Study guide: what a binder needs against a DUF1905 domain

The target is a bacterial DUF1905 domain-containing protein, with this sequence: MNPNYSLARFTAILQKSTEKRGWTYVIWPESASFFGTRARVKVRASAEGEVFEGSFMPLGDGNHKLPLKGNFLELIEKEVGDQVSISILERLDTGPTCDIS

The starting binder is an 87-residue minibinder, with this sequence: SLAEEFVEEFVELAKGLPEEAKKELLEIMENAKKEYLKNLNATFEDHAQKIREVLKKYVSEKEAKRIIDVFSKYMIAVHFAWEEENQ

A model of the two together, with the target as the first chain:
């Protein structure tokens, strides 16, 4: 049974900074190793079956944060502290466009 | 803007530091923004390391992590502001 095609899947807890203001995000500890880079990586992904585009943002410590927008979190009915399942469907930042045909 | 609000939060957390140290930290943050906006593939790793090196002279590891978290929020805000202007 092949439920979905994806490049990778992981689960994470939705987090927010302990400060009053901040982003809701997840951390995927293997992200830099998987993508082969510590720079920003733009992806098409799904969370709880809903597709979105997001960017793994550098943290400056070699890891990424993947911020999720509030309207998307509302759509998937998740909030800080909840576990989410993320599937990476496609890497979108492939570098310079090259017209090879 | 939200990025400016996070600069203010960063300054508040760093208010007990010498003026020279605060100036150095703010310059690192501005340089990180400039490099990111010139090249969205730039990382913040060098900039974050410089910030950590300044901070460890003055604050605990726990407080340094709080301040680095604000730097991370700042860079995410810079990215989303760029995205709004270019999407």
């Amino acid at each position: 049974m092949n439920p979905n095609y994806s490049l990778a899947r992981f689960t994470a807890i939705l987090q927010k900074s302990t400060e009053k203001r901040g982003w809701t995000y997840v951390i995927w500890p293997e992200s830099a190793s998987f993508f082969g880079t510590r720079a920003r990586v733009k992806v098409r992904a799904s969370a709880e079956g809903e597709v979105f585009e997001g960017s793994f943002m550098p943290l400056g410590d070699g890891n990424h944060k993947l911020p999720l927008k509030g309207n998307f979190l509302e759509l998937i009915e998740k909030e800080v502290g909840d576990q989410v399942s993320i599937s990476i469907l496609e890497r979108l930042d492939t570098g310079p466009t090259c017209d090879i045909s | 803007s939200l990025a400016e609000e996070f600069v203010e939060e960063f300054v508040e957390l760093a208010k007990g530091l010498p003026e020279e140290a605060k100036k150095e930290l703010l310059e690192i943050m501005e340089n990180a923004k400039k490099e990111y906006l010139k090249n969205l593939n730039a990382t913040f790793e060098d900039h974050a390391q410089k910030i950590r090196e300044v901070l460890k002279k003055y604050v605990s590891e726990k407080e340094a992590k709080r301040i680095i978290d604000v730097f991370s929020k700042y860079m995410i805000a810079v990215h989303f502001a760029w995205e709004e202007e270019n999407q």

Every structure and outcome below is computed; nothing has been measured, and whether any candidate really binds is unknown. Each candidate is compared with the incumbent, the best design up to that point.

The site combines target strands (including Tyr25, Lys42, Ser55, Met57 to Gly60, Lys65 and Pro67) with loops (Ser17 to Glu19, Arg21 to Trp23, Arg38 to Arg40, Leu68 and Lys69). It offers a greasy surface, with Trp23, Met57, Pro58, Leu59 and Pro67, ringed by many positive charges and one acid, Glu19. In the starting model, binder helix 1 lies near target Arg21 and Trp23, helix 3 near Arg38 and Pro58, and helix 4 runs across Trp23, Met57 and Pro67.

1. Does the Phe44→Asp candidate weaken or strengthen the association of the binder with the target? Prediction: Does neither. The incumbent stays. Binder Phe44, on helix 3, rests against target Pro58. Asp44 gives that up and only grazes target Thr37, Arg38 and Ala39. An acid near Arg38 may offset the lost greasy contact, though this is an inference.

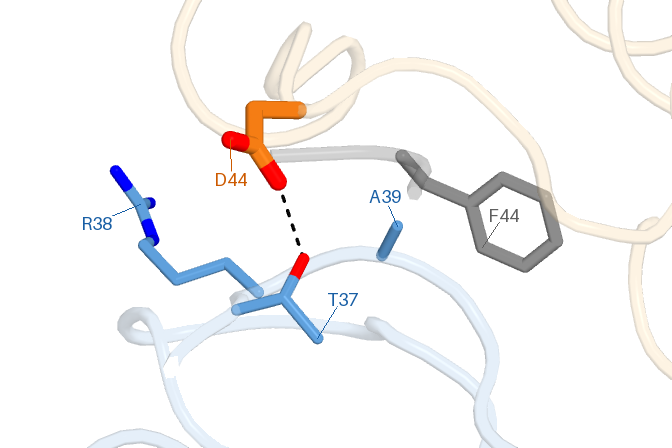
Close-up of Phe44→Asp, the old binder laid onto the new pose, with the old side chain gray, the new one orange, and target Thr37, Arg38 and Ala39 blue. The close-ups each come from a single predicted structure, whose polar contacts are dashed; a bond that most other predictions lack is treated as absent in the text.

2. Is the Glu9→Arg candidate worth synthesizing if my goal is tighter binding? Prediction: No, it probably binds worse. The incumbent keeps Glu9, on helix 1, where its negative charge sits close to the like charge of target Glu19. Arginine should suit Glu19 better, yet the model finds no reliable placement for this candidate. One possible reason is that the new positive charge is unwelcome near target Arg21.

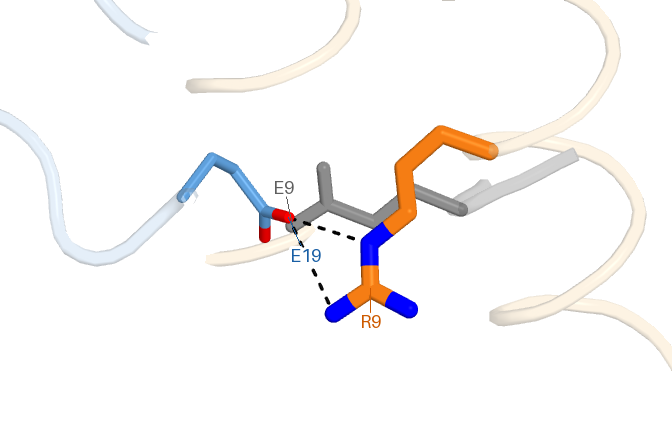
Close-up of Glu9→Arg, with target Glu19 drawn.

3. In a hypothetical where the incumbent acquires Met75→Phe, which direction would binding move? Prediction: Downward, most likely. The edit is dropped. Binder Met75, on helix 4, makes only slight contact with target Met57, and with Phe75 the binding pose becomes uncertain. The bulkier, stiffer ring may fit poorly here, but the contacts cannot confirm that.

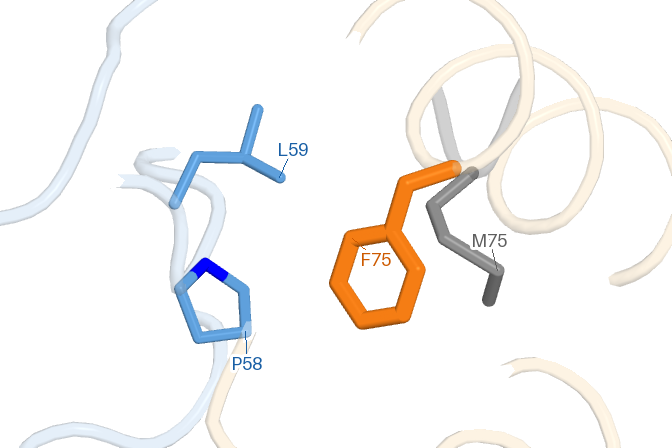
Close-up of Met75→Phe, with target Pro58 and Leu59 drawn.

4. Gain, loss or no change from Asn41→Asp/Lys73→Ile/His79→Asn? Prediction: Gain. All three edits are carried forward in a new incumbent. On helix 4, Lys73 lies along target Ser17 and Trp23 and hydrogen-bonds to the backbone of Arg21; Ile73 swaps this for contact with Glu19, Gly22 and Trp23. Asn79 stays against target Met57 and adds a hydrogen bond to Arg40. In the loop before helix 3, residue 41 touches the target only lightly before and after. The whole pose also shifts, costing Phe44 its contact with Pro58. A greasy Ile73 plausibly suits Trp23, but the edits came together, so none can claim the credit.

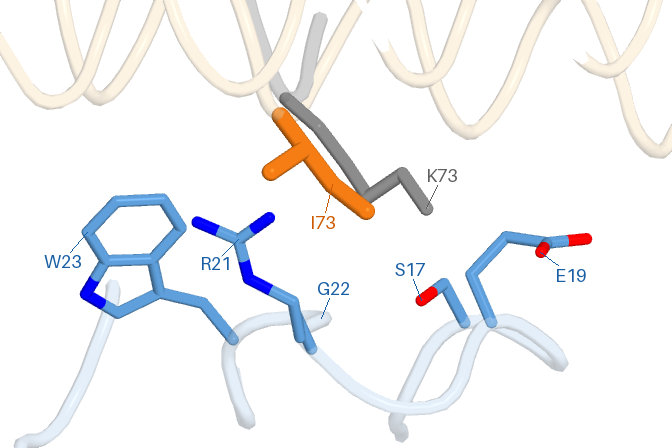
Close-up of Lys73→Ile, with target Ser17, Glu19, Arg21, Gly22 and Trp23 drawn.

5. Would the Asn39→Ile/Ile76→Arg/Glu83→Lys candidate bind the target weaker than the incumbent, or stronger? Prediction: Weaker, most likely, and by a wide margin. None of the edits is kept. Binder Ile76, on helix 4, nestles among target Trp23, Met57, Leu59 and Pro67, while Glu83 forms a salt bridge with Arg40; loop residue Asn39 merely touches Ala39. The candidate has no dependable pose. Placing a charge in a greasy patch and reversing one beside Arg40 are both likely harmful, but their shares cannot be separated.

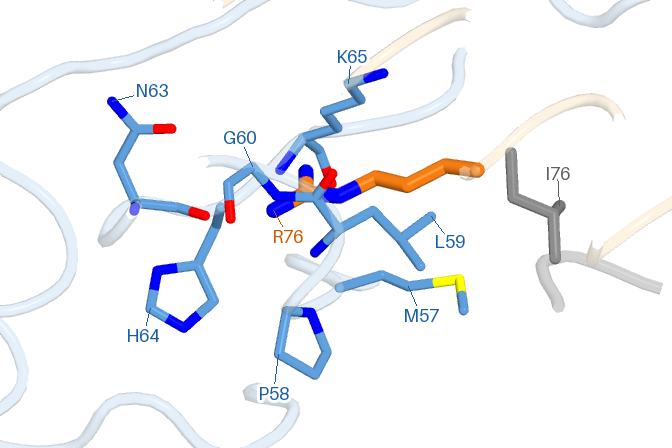
Close-up of Ile76→Arg laid onto the earlier design's pose, with target Met57, Pro58, Leu59, Gly60, Asn63, His64 and Lys65 drawn.

6. Does the Phe80→Lys candidate weaken or strengthen the association of the binder with the target? Prediction: Weakens it. Phe80 stays in the incumbent. This helix 4 residue lies against target Trp23, and Lys80 still does. The pose shifts, however: Phe44 regains Pro58 and Ser72 gains Leu59, while Ile73 loses Gly22. A charged, flexible chain is probably a poorer partner for Trp23 than an aromatic ring.

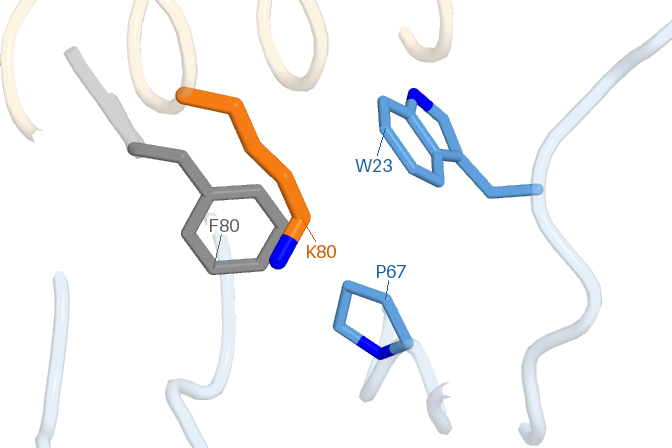
Close-up of Phe80→Lys, with target Trp23 and Pro67 drawn.

7. Is the Leu13→Phe candidate worth synthesizing if my goal is tighter binding? Prediction: Probably not; binding looks unchanged. Leu13 is retained. This helix 1 residue has no lasting contact with the target, and neither does Phe13. That absence is the likely reason so little changes.

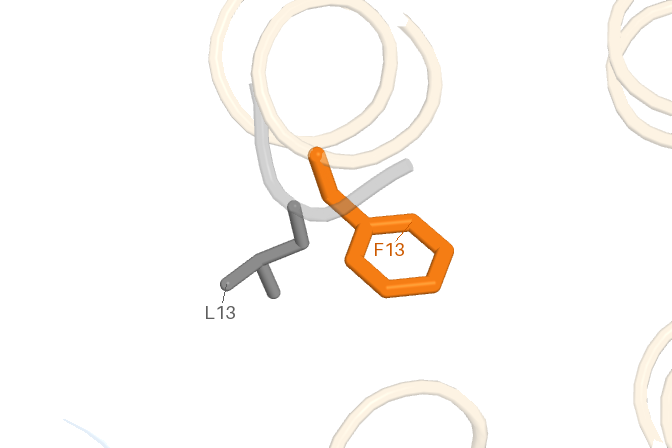
Close-up of Leu13→Phe, with the old binder laid onto the new pose and no target residue near enough to be drawn.

8. In a hypothetical where the incumbent acquires Leu2→Ile/Leu13→Tyr/Phe44→His, which direction would binding move? Prediction: Downward, most likely. All three edits are discarded. On helix 1, Leu2 covers target Trp23, whereas Ile2 only brushes Arg21. Tyr13 does reach Glu19, with a hydrogen bond. On helix 3, Phe44 leaves Leu59 and His44 finds no partner. The pose shifts too, and Tyr36 loses Pro58. The lost greasy contacts may outweigh Tyr13's gain, but the group hides each edit's effect.

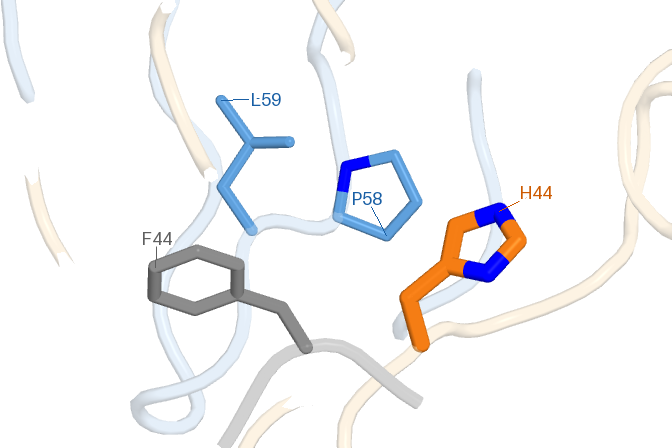
Close-up of Phe44→His, with target Pro58 and Leu59 drawn.

9. Gain, loss or no change from Ser72→His? Prediction: Gain. His72 is carried forward in a new incumbent. On helix 4, Ser72 lightly touches target Leu59; His72 does the same and also reaches Lys65. Elsewhere, Phe44 now rests on Pro58 and Arg66 on Glu19. The larger side chain may fill the edge of the site better, though such light contacts explain the gain only partly.

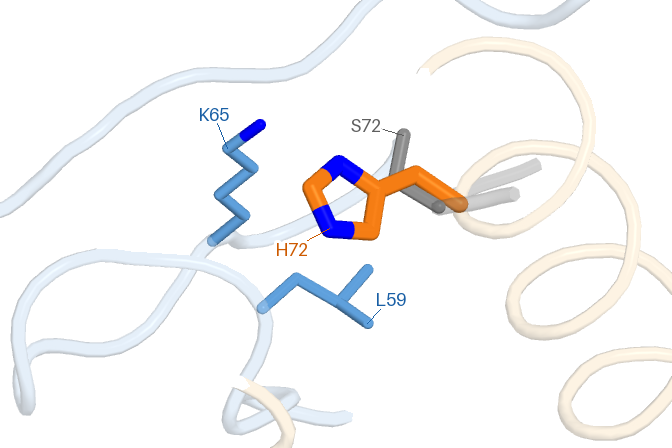
Close-up of Ser72→His, with target Leu59 and Lys65 drawn.

10. Would the Phe6→Leu/Thr43→Phe/Phe44→His candidate bind the target weaker than the incumbent, or stronger? Prediction: Weaker, most likely, and by a wide margin. The incumbent stands. On helix 1, Phe6 covers target Arg21 and Trp23, but Leu6 touches neither. Phe43, in the loop, moves from Arg38 to Pro58, while His44 abandons Pro58 and Leu59. Asn39 also loses its hydrogen bond to the backbone of Arg40. Phe43 seems not to make up for these losses, but the edits cannot be judged singly here.

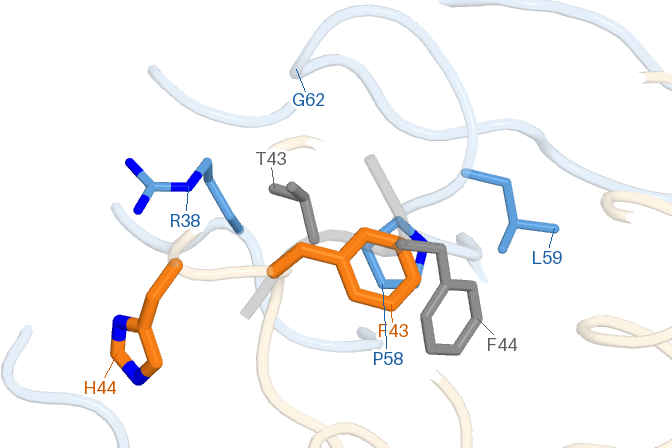
Close-up of Thr43→Phe/Phe44→His, with target Arg38, Pro58, Leu59 and Gly62 drawn.

11. Does the Phe6→Leu candidate weaken or strengthen the association of the binder with the target? Prediction: Weakens it. Phe6 stays. Alone, Leu6 keeps target Arg21 but loses Trp23, and Asn39 again lets go of Arg40. A smaller side chain without a ring probably covers Trp23 less well. So this edit is expected to hurt by itself, though less than the previous trio.

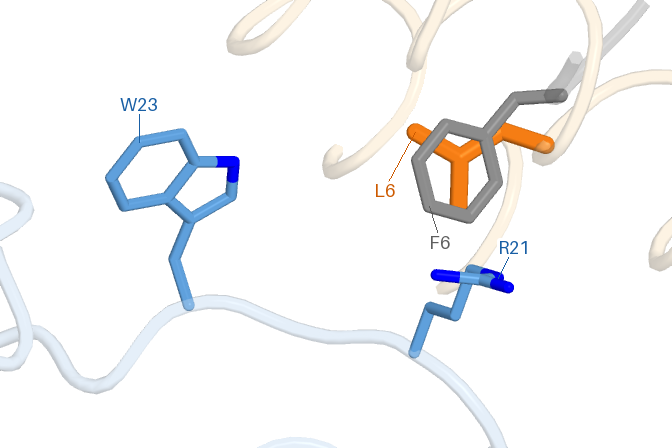
Close-up of Phe6→Leu, with target Arg21 and Trp23 drawn.

12. Is the Asn39→Gln/Leu40→Asn/Glu84→Tyr candidate worth synthesizing if my goal is tighter binding? Prediction: No, it probably binds much worse. No edit is kept. Loop residue Asn39 hydrogen-bonds to the backbone of target Arg40; Gln39 still lies against Arg40 but loses that bond. Asn40 gives up Leu40's faint touch on Ala39, and residue 84, on helix 4, meets nothing either way. The lost hydrogen bond is a plausible cause, not an isolated one.

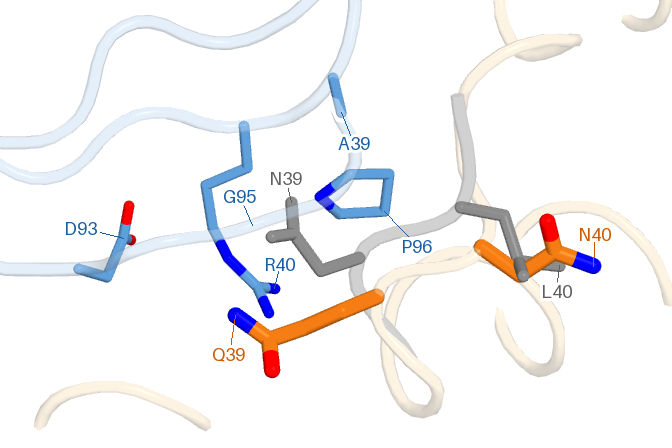
Close-up of Asn39→Gln/Leu40→Asn, with target Ala39, Arg40, Asp93, Gly95 and Pro96 drawn.

13. In a hypothetical where the incumbent acquires Asp41→Asn/His72→Asp/Trp82→Tyr, which direction would binding move? Prediction: Downward, most likely. The incumbent is unchanged. On helix 4, Asp72 gains contact with target Leu59 and a hydrogen bond to the backbone of Gly60, but Tyr82 loses Trp82's hold on Arg40 and Lys42. Loop residue Asn41 keeps only a light touch on Ala39, and Phe6 slips off Trp23. Losing Trp82's broad surface may matter most, but the mixture leaves this open.

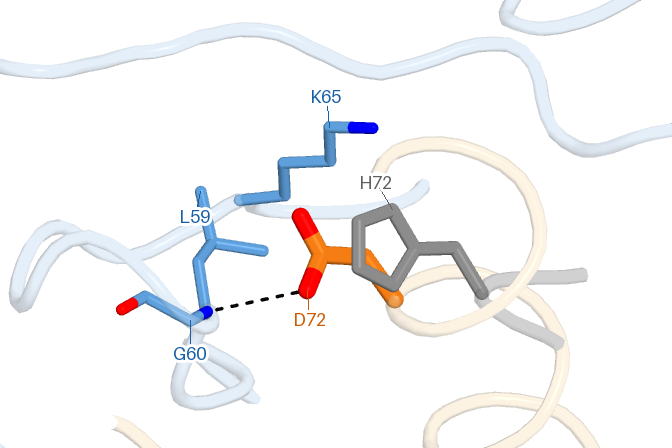
Close-up of His72→Asp, with target Leu59, Gly60 and Lys65 drawn.

14. Gain, loss or no change from Phe6→Tyr? Prediction: Loss, and a large one. Phe6 stays. Tyr6 keeps target Arg21 and Trp23 and even adds a hydrogen bond to the backbone of Gly22. Meanwhile, Asn39 loses its bond to Arg40, Arg66 leaves Glu19 and Trp82 leaves Lys42. The added polar group may disturb the fit, but the contacts do not fully explain so large a drop.

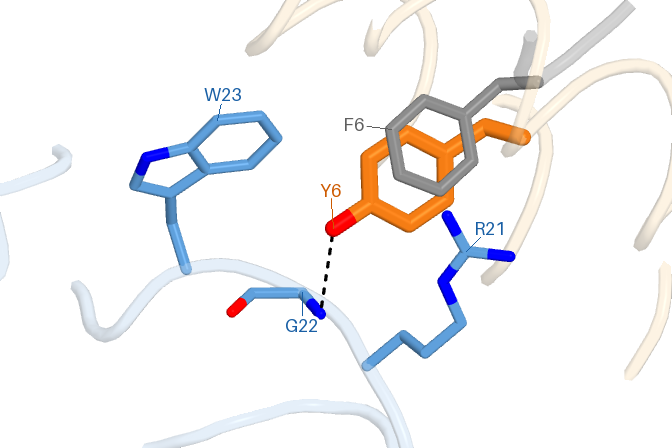
Close-up of Phe6→Tyr, with target Arg21, Gly22 and Trp23 drawn.

15. Would the Phe44→Asp candidate, now built on the current incumbent, bind the target weaker than that incumbent, or stronger? Prediction: Stronger, most likely, and by a wide margin. Asp44 is carried forward in a new incumbent. Phe44 rests on target Pro58 and Leu59; Asp44 instead pairs backbone to backbone with Pro58. Nearby, Asp41 gains a salt bridge and a backbone hydrogen bond to Arg38, while Arg66 leaves Glu19. The same edit was flat on the starting design, which had Asn41, so the benefit probably depends on the surrounding residues.

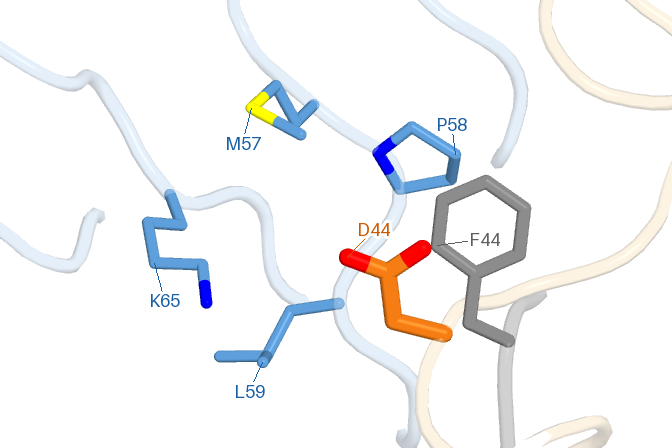
Close-up of Phe44→Asp, with target Met57, Pro58, Leu59 and Lys65 drawn.

16. Does the Glu9→His candidate weaken or strengthen the association of the binder with the target? Prediction: Weakens it, severely. Glu9 stays. In this incumbent, Glu9 forms a salt bridge with target Arg21 despite sitting near Glu19. His9 gains a hydrogen bond to Glu19 but loses Arg21. Giving up the negative charge beside Arg21 is the likely cost.

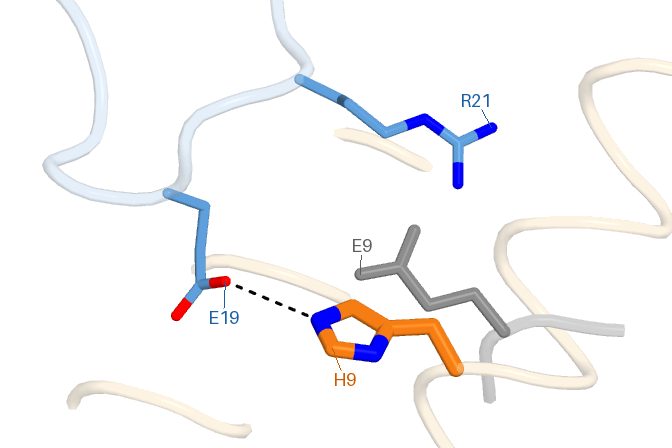
Close-up of Glu9→His, with target Glu19 and Arg21 drawn.

The overall best is the candidate from question 15, carrying Asn41→Asp/Phe44→Asp/Ser72→His/Lys73→Ile/His79→Asn and predicted to bind far better than the start: SLAEEFVEEFVELAKGLPEEAKKELLEIMENAKKEYLKNLDATDEDHAQKIREVLKKYVSEKEAKRIIDVFHIYMIAVNFAWEEENQ

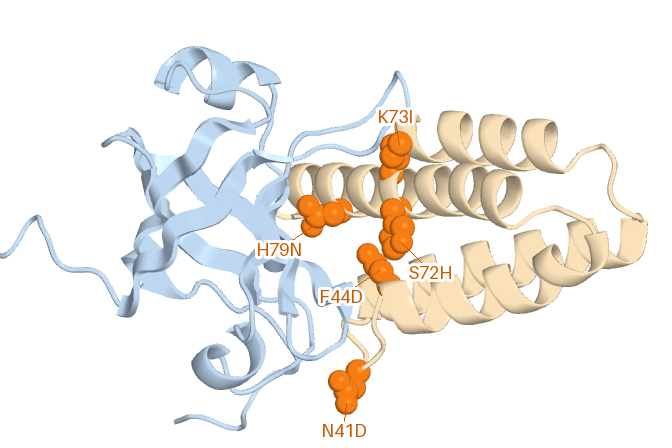
The whole final complex, with the target pale blue, the binder pale orange, and side chains that differ from the start shown as orange spheres.

What this target wants from a binder

The predictions favor a greasy core around target Trp23. Binder Phe6 and Phe80 should stay aromatic and free of added polar groups: Leu and Tyr are both predicted to do worse at 6, and Lys at 80. Leu2, Ile73 and Ile76 support the same surface, though their edits were tested only in groups. Met75 is best left alone.

Around that core, the predictions favor acids facing the target's positive charges. Glu9 beside Arg21 tolerates neither Arg nor His. Asp41 and Asp44 suit the stretch from Arg38 to Pro58, but Asp44 helps only in the later background. Asn39 appears valuable for its hydrogen bond to the backbone of Arg40; replacements there lose badly, always in company. Trp82 over Arg40 and Lys42 also looks worth keeping, with the same doubt. His72 is favored over Ser at the edge near Leu59 and Lys65.

The main things to avoid are positive charges near Arg21, Arg40 or the greasy patch, and trading a fitted side chain for one new hydrogen bond. Position 13 offers little: Phe changes nothing, and Tyr reaches Glu19 only within a losing group.